Client: The target is a Nudix hydrolase domain-containing protein from Lactobacillales.

Target sequence: METYHRAFGVYGIIGDEHALVVTKKFGGPYTNRYDLPGGSLADSEPLLAAIRREIQEETGLIPTELTQLGITSFRYPWQFKQWRMNQHLAVFYRVTRTTGQLAEHVANFDGQDSHGASRVPLHTLTEANASPLVLKAKAVLLSGRFDPSDQTYPDWTVLDHLVY

Starting minibinder sequence: SLTREEIREIYREKLKKKSEELKKELEKKFGGKVTIRGRVGPKNIQLQVIINEKPYDVDLEGNPDEYEEMIEELFEKMKKAIQ

Folding the sequences together gives this model.
Amino acid sequence: METYHRAFGVYGIIGDEHALVVTKKFGGPYTNRYDLPGGSLADSEPLLAAIRREIQEETGLIPTELTQLGITSFRYPWQFKQWRMNQHLAVFYRVTRTTGQLAEHVANFDGQDSHGASRVPLHTLTEANASPLVLKAKAVLLSGRFDPSDQTYPDWTVLDHLVY
Amino acid sequence: SLTREEIREIYREKLKKKSEELKKELEKKFGGKVTIRGRVGPKNIQLQVIINEKPYDVDLEGNPDEYEEMIEELFEKMKKAIQ
């Protein structure tokens, strides 16, 4: 009955069993949550080029060793244009080596109080303050396994308050 | 012709300029500090305005050939959301 808006992106898991590199999201269904570095492909852009570009742009880190873990989707109610449901398809990469320094300020434009990327303890990341992508990444870092099963949220709240 | 990155940089500067104008307008209206963040992605343009710790967010999807119209719509939607 419902038609789904479909989004697709590539995302990087940078961290260990203690902490994860996350971004402070604005815009979209994960607005005001911690989110995972990554995003959409540009037209014709190969997957590896996209994940390297997104990680560098959002974190300042340059990934030098990556392994593609797999793809899954997250489905939930979200009003966007003519759609009332969203399906977010996400390819996950485990990033095991980087160079460069983590950028706490993203140089997009006039962000005196830029809220770029940070390394946060895993135990602080919950459904209340993080996107499903971050929770998937947390599970990977704790268990060593990627679970490709789709996740469906019968309700979804786009936050109207900062929680990061 | 311009490269993909050169196109994004042009629109980053346009977004920045319009954000500076909006920030000045809002600081006068609300009498306090206003923070604005924006990003030009490969398939979207995003804007966040924070006034007295309350965030307002707009995210528009589209391709680079739509960015000019998207930036205008982005600011129109933001101004309506803040009202």
């Amino acid at each position: 009955m419902e038609t789904y808006h479909r989004a697709f992106g590539v995302y990087g898991i940078i961290g260990d069993e203690h902490a994860l590199v996350v971004t402070k999201k604005f815009g979209g269904p994960y607005t005001n949550r911690y989110d995972l570095p990554g995003g959409s492909l540009a037209d014709s852009e190969p997957l590896l080029a996209a994940i390297r570009r997104e990680i560098q742009e959002e974190t300042g880190l340059i990934p030098t060793e990556l392994t593609q873990l797999g793809i899954t989707s997250f489905r939930y109610p979200w009003q966007f244009k003519q759609w009332r449901m969203n399906q977010h398809l996400a390819v996950f990469y485990r990033v095991t080596r980087t160079t460069g320094q983590l950028a706490e300020h993203v140089a997009n434009f006039d962000g005196q109080d830029s809220h770029g990327a940070s390394r946060v303890p895993l135990h602080t990341l919950t459904e209340a303050n993080a996107s499903p992508l971050v929770l998937k990444a947390k599970a990977v870092l704790l268990s060593g396994r990627f679970d490709p099963s789709d996740q469906t949220y019968p309700d979804w709240t786009v936050l109207d308050h900062l929680v990061y | 012709s311009l490269t993909r990155e050169e196109i994004r940089e042009i629109y980053r500067e346009k977004l920045k300029k319009k954000s500076e104008e909006l920030k000045k307008e809002l600081e006068k209206k609300f009498g306090g500090k206003v923070t604005i963040r924006g990003r030009v992605g490969p398939k979207n343009i995003q804007l966040q305005v924070i006034i007295n710790e309350k965030p307002y967010d707009v995210d528009l999807e589209g391709n680079p050939d739509e960015y000019e119209e998207m930036i205008e719509e982005l600011f129109e939607k933001m101004k309506k959301a803040i009202q």

Consultant: Every structure and binding outcome here is a computational prediction, not an assay result.

Client: Imagine a variant that differs from the starting binder only by D57G. Asp57, on the binder's third strand, rests against target Thr31. How would its affinity compare?

Consultant: Predicted affinity is comparable, so the starting design remains the incumbent, the best so far. Gly57 only grazes target Phe26. Binder Gln46 loses its hydrogen bond to that residue's backbone, while binder Arg39 gains contact with target Glu58. The aspartate seems to contribute little overall.

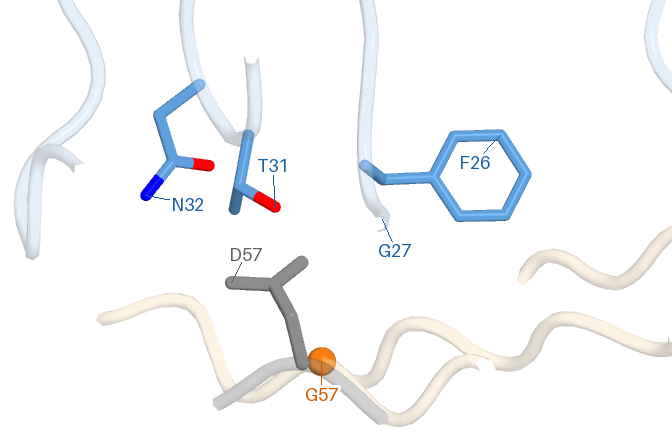
D57G near target Phe26 and Thr31, with the old side chain in gray, the new residue in orange and target residues in blue. In every panel, a dashed line is a polar contact in that particular model; some don't hold up in repeat predictions, and the text doesn't count them.

Client: What is the expected affinity change for Q48L with P55D? Binder Gln48, on the second strand, touches target Phe26 and hydrogen-bonds to Asn32. Binder Pro55, on the third, meets target Asn32, Asp160 and His161.

Consultant: A large predicted decrease, so neither is kept. No reliable bound arrangement emerges. Leucine cannot make the side-chain hydrogen bond, and aspartate may be repelled by target Asp160, but this variant cannot separate the two effects.

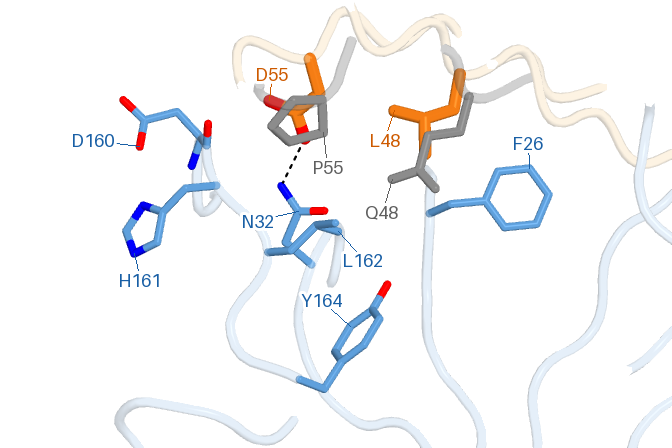
Q48L and P55D, with target Phe26, Asn32, Asp160 and His161.

Client: Assess whether R37P damages binding. Arg37, on the binder's first strand, lies against target Phe26 and hydrogen-bonds to Tyr164.

Consultant: It doesn't; predicted binding is stable, and the incumbent stays. Pro37 touches target Phe26 and His115, and binder Arg12 gains a salt bridge to target Glu57. These additions may offset the lost hydrogen bond.

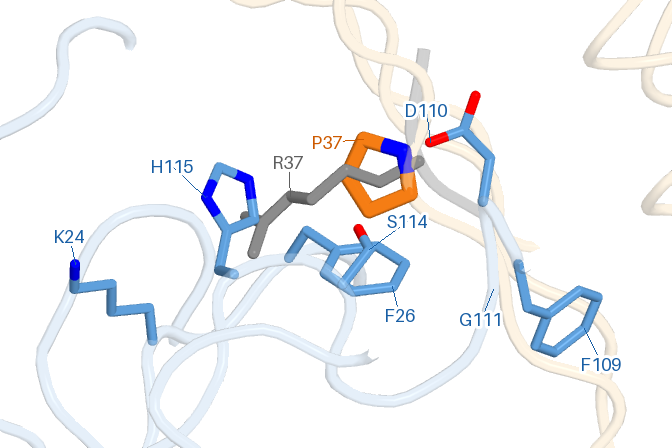
R37P, with target Phe26 and His115.

Client: Imagine changing only Q46Y. Binder Gln46, on the second strand, contacts target Phe26 and hydrogen-bonds to its backbone. How would affinity compare?

Consultant: It is predicted to be far lower than the incumbent's, and the mutation is dropped. The variant cannot be placed on the target with confidence. A bulky ring may simply not fit so close to target Phe26.

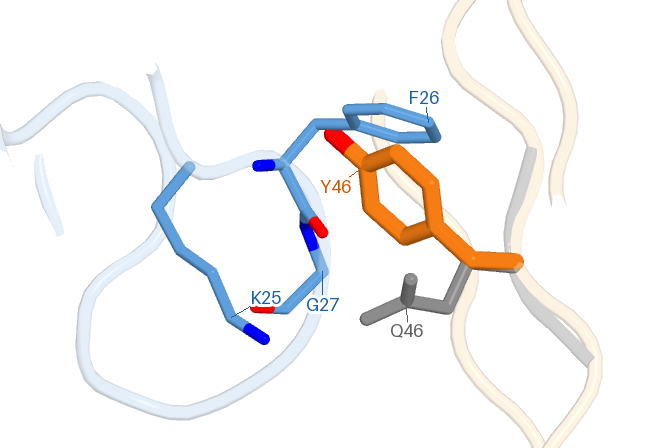
Q46Y laid onto the earlier design's pose, beside target Lys25, Phe26 and Gly27.

Client: What change is expected for Q46P, which replaces that same glutamine against target Phe26?

Consultant: An increase in predicted affinity, making this the incumbent. Pro46 still sits against target Phe26, without the hydrogen bond. Proline's compact ring often pairs well with aromatic side chains, so a snug fit probably matters more here than that bond.

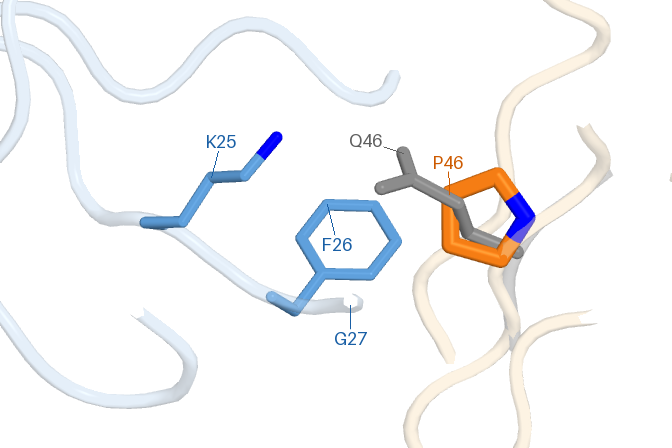
Q46P, with target Lys25, Phe26 and Gly27.

Client: Assess whether D57Y, replacing the binder aspartate against target Thr31, damages binding.

Consultant: It does; predicted binding suffers badly, and Asp57 stays. There is no trustworthy pose to inspect. Since glycine is tolerated here, tyrosine's bulk is a likelier cause than the loss of the acid.

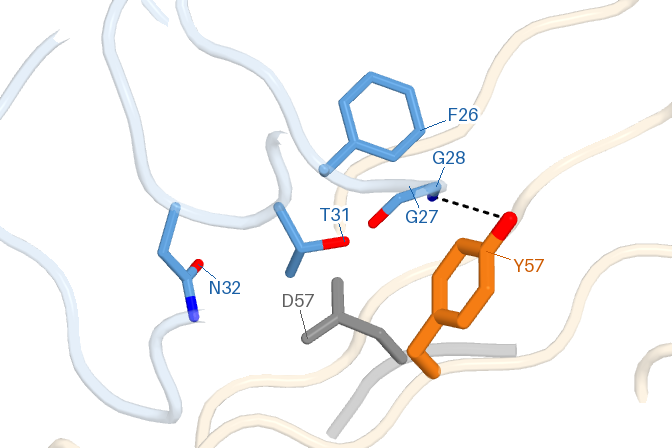
D57Y, with target Phe26, Gly27, Gly28 and Thr31.

Client: Picture the incumbent with just R37M. Binder Arg37 now touches target Phe26 and Phe109 and hydrogen-bonds to Tyr164 and the Lys24 backbone. How would the two compare?

Consultant: The variant has much lower computed affinity and is set aside. Its placement on the target is uncertain. Methionine cannot reproduce arginine's hydrogen bonds and, unlike rigid proline, may offer nothing in exchange.

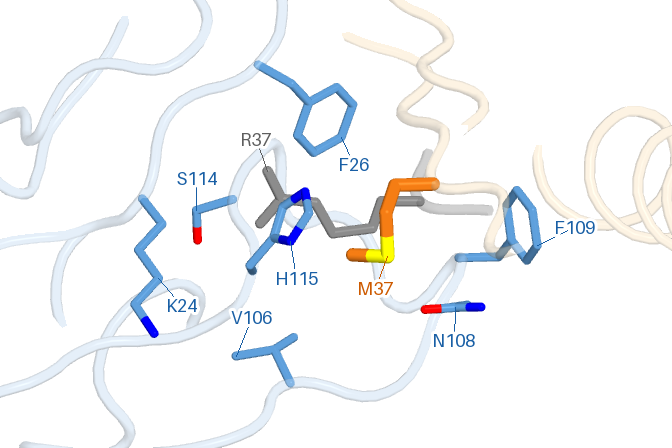
R37M, with target Lys24, Phe26 and Phe109.

Client: What is the expected change for R4D? Arg4, in the binder's first helix, touches target Ala42 and hydrogen-bonds to Ser44 and the Asp43 backbone.

Consultant: Predicted affinity increases, and R4D joins Q46P in the incumbent. Asp4 merely brushes target Asp43. The contacts don't explain the gain, though they suggest that the arginine's hydrogen bonds are dispensable.

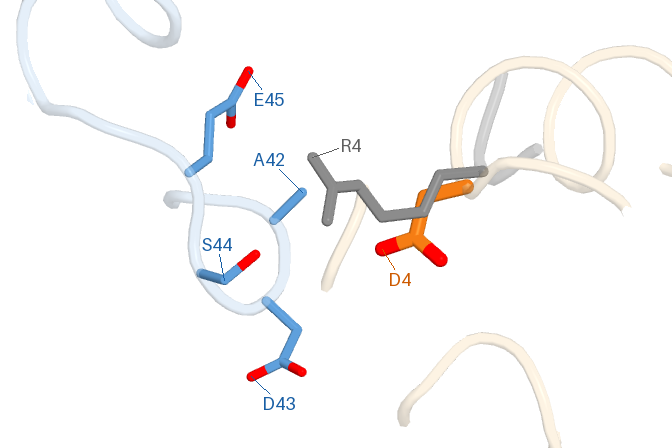
R4D, with target Ala42, Asp43 and Ser44.

Client: Does P42N damage binding? Pro42, in a binder loop, nestles against target Ser40, Leu41 and Ala42.

Consultant: It does; modelled binding suffers greatly, so Pro42 stays. Asn42 still touches target Leu41 and Ala42, and hydrogen-bonds to the Ser40 side chain and the backbones of Ser40 and Leu41. Among other shifts, binder Arg12 loses its salt bridge to target Glu57. Proline may hold the loop in shape, and the new hydrogen bonds may do little more than replace bonds to water.

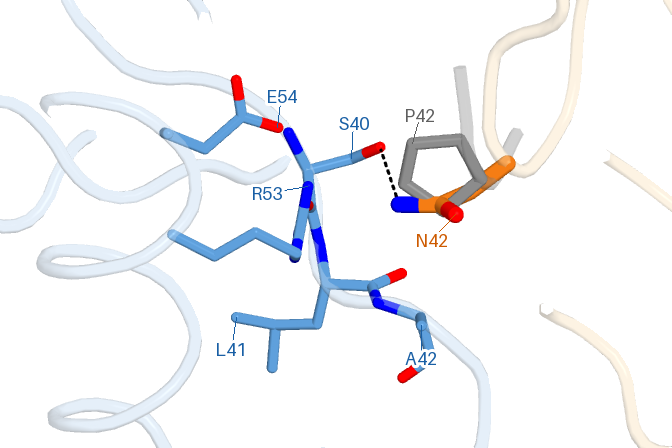
P42N, with target Ser40, Leu41 and Ala42.

Client: Suppose the only difference is E61Q. Binder Glu61, on the third strand, hydrogen-bonds to target His5 and lies against both His5 and Phe80. How would affinity compare?

Consultant: The prediction is far lower affinity, and the incumbent stands. Gln61 keeps only the contact with target Phe80. Salt bridges also vanish from binder Arg12 to target Glu57, and from binder Arg39 to target Glu57 and Glu58. Glutamine is nearly the same size, so the carboxylate's bond to the histidine probably helps seat the whole binder.

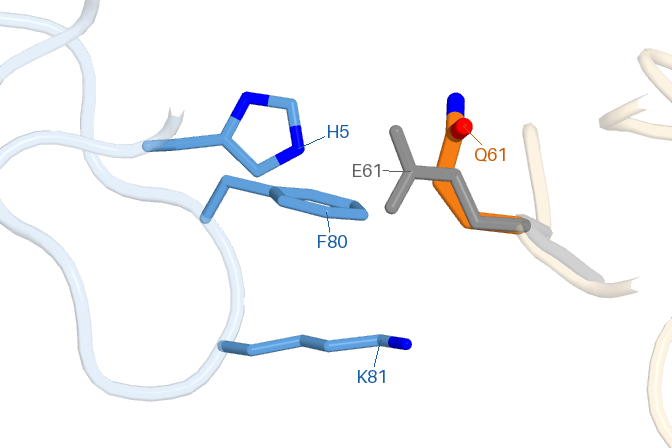
E61Q, with target His5 and Phe80.

Client: What affinity change is expected for Q48N? Binder Gln48 contacts target Phe26 and hydrogen-bonds to Asn32.

Consultant: A large predicted decrease, so Gln48 is retained. Asn48 still touches target Phe26 but loses the bond to Asn32. The same amide on a side chain one carbon shorter apparently cannot reach its partner.

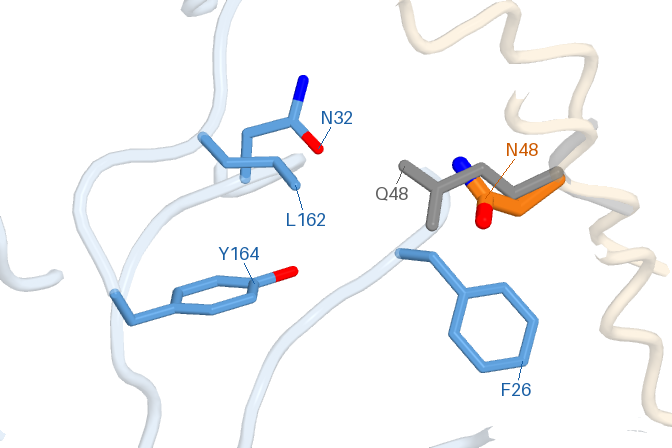
Q48N, with target Phe26 and Asn32.

Client: Assess whether R37K damages binding. Binder Arg37 rests on target Phe26 and hydrogen-bonds to Tyr164 and the Lys24 backbone.

Consultant: It does; computed binding falls sharply, and the incumbent is unchanged. Lys37 keeps the contact with target Phe26 but makes neither hydrogen bond. Positive charge alone seems insufficient. The position may need a second point of attachment, which arginine and proline both find.

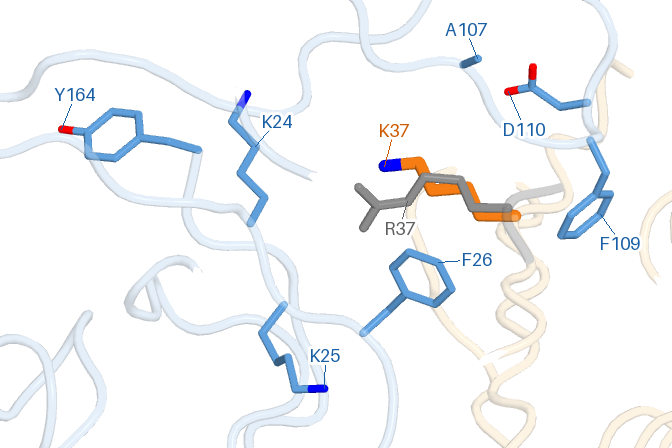
R37K, with target Lys24, Phe26 and Tyr164.

Client: Imagine R37Y and D59Y together. Binder Arg37 has those same contacts, while Asp59, on the binder's third strand, touches target Gly27 and hydrogen-bonds to the Gly28 backbone. How would affinity compare?

Consultant: Predicted affinity is higher, and both mutations enter the incumbent. Tyr37 lies against target Phe26, Ser114 and His115, and Tyr59 against target Gly27, Gly28, Trp78 and Phe80. Binder Gln48 gains a hydrogen bond to target His115, while binder Pro55 loses touch with target Asp160. The rings plausibly cover more of the target's aromatic surface, but neither can be credited alone.

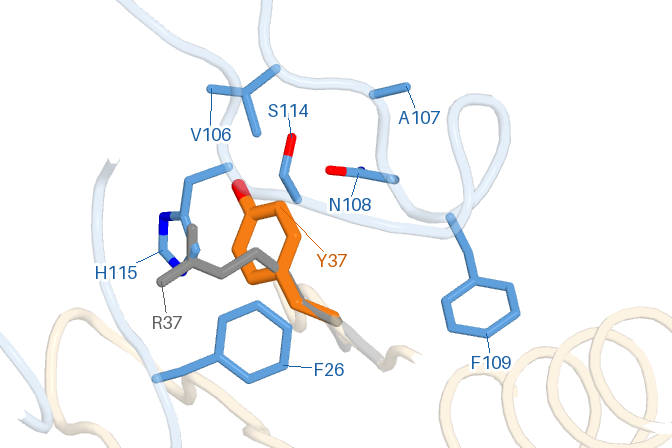
R37Y, with target Phe26, Ser114 and His115.

Client: What is the expected change for R12A? Arg12, in the binder's first helix, forms salt bridges with target Glu57 and Asp113.

Consultant: A decrease in predicted affinity, so Arg12 stays. Ala12 has no lasting contact with the target, and binder Lys16 no longer touches target Phe109. A long, positive side chain seems useful for reaching this acidic patch.

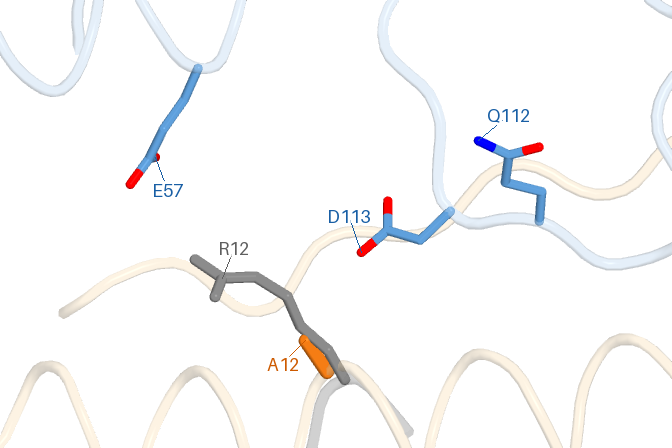
R12A, with target Glu57 and Asp113.

Client: Does D57N damage binding? Binder Asp57 still rests against target Thr31.

Consultant: It doesn't; predicted binding improves, and this variant becomes the incumbent. Asn57 keeps the contact with target Thr31 and adds a hydrogen bond to the Phe26 backbone. Binder Pro55 gains contact with target Asn32, while binder Lys16 loses target Phe109. Unlike aspartate, asparagine can donate a hydrogen bond, and it does so without tyrosine's bulk, which likely explains the gain.

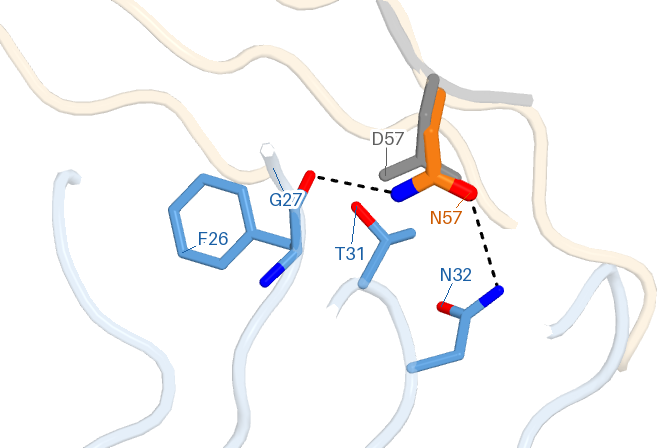
D57N, with target Phe26, Thr31 and Asn32.

Client: Imagine a variant differing only by R39K. Binder Arg39, on the first strand, forms salt bridges with target Glu54, Glu57 and Glu58, presses against Glu58 and Asp113, and lies near the like-charged Arg53. How would affinity compare?

Consultant: Predicted affinity is roughly unchanged, and the incumbent keeps Arg39. Lys39 still pairs with target Glu54 and Glu58 and touches Asp113. It loses the bridge to target Glu57 but also avoids Arg53, and binder Lys23 loses its bridge to target Asp110. Either positive side chain appears to serve here.

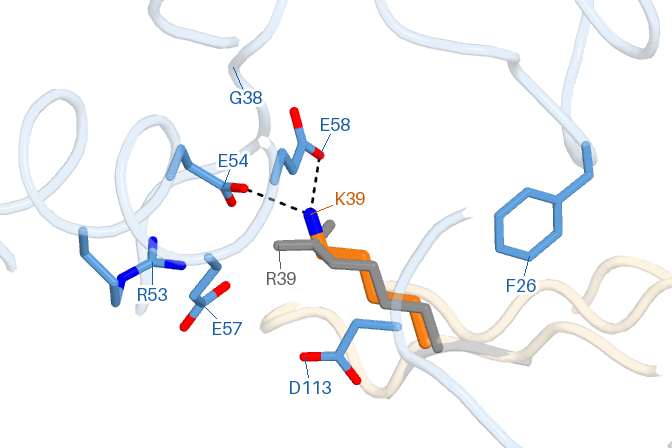
R39K, with target Arg53, Glu54, Glu57, Glu58 and Asp113.

Client: Which design comes out best overall?

Consultant: The one carrying R4D, R37Y, Q46P, D57N and D59Y. It is predicted to bind far better than the starting design, and its interface is modelled with confidence.

Final sequence: SLTDEEIREIYREKLKKKSEELKKELEKKFGGKVTIYGRVGPKNIPLQVIINEKPYNVYLEGNPDEYEEMIEELFEKMKKAIQ

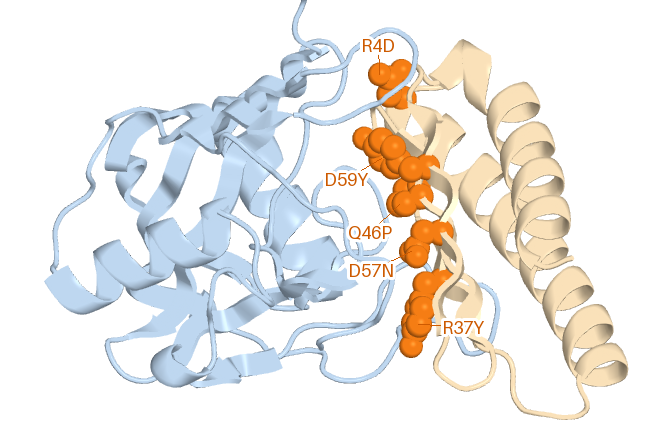
The whole final complex, with the target in pale blue, the binder in pale orange and side chains that differ from the start as orange spheres.

Client: What does this target want from a binder?

Consultant: The predictions favor strands fitted closely around target Phe26 and its loop. On the binder, that means a compact proline at 46, a glutamine at 48 long enough to reach target Asn32, and a small hydrogen-bond donor, asparagine, at 57. Tyrosines at 37 and 59 are favored as a pair, reaching target His115 on one side and Trp78 and Phe80 on the other.

Around that center, they favor positive side chains at binder positions 12 and 39 facing the target's acidic helix, glutamate at 61 against target His5, and proline at 42 against target Leu41 and Ala42. Aspartate is preferred over arginine at binder position 4, for no clear structural reason.

They argue against tyrosine at binder positions 46 or 57, methionine or lysine at 37, asparagine at 42 or 48, the Q48L and P55D pair, and removing the charge at 12 or 61. Even conservative swaps can be predicted to weaken binding greatly when they break a specific hydrogen bond.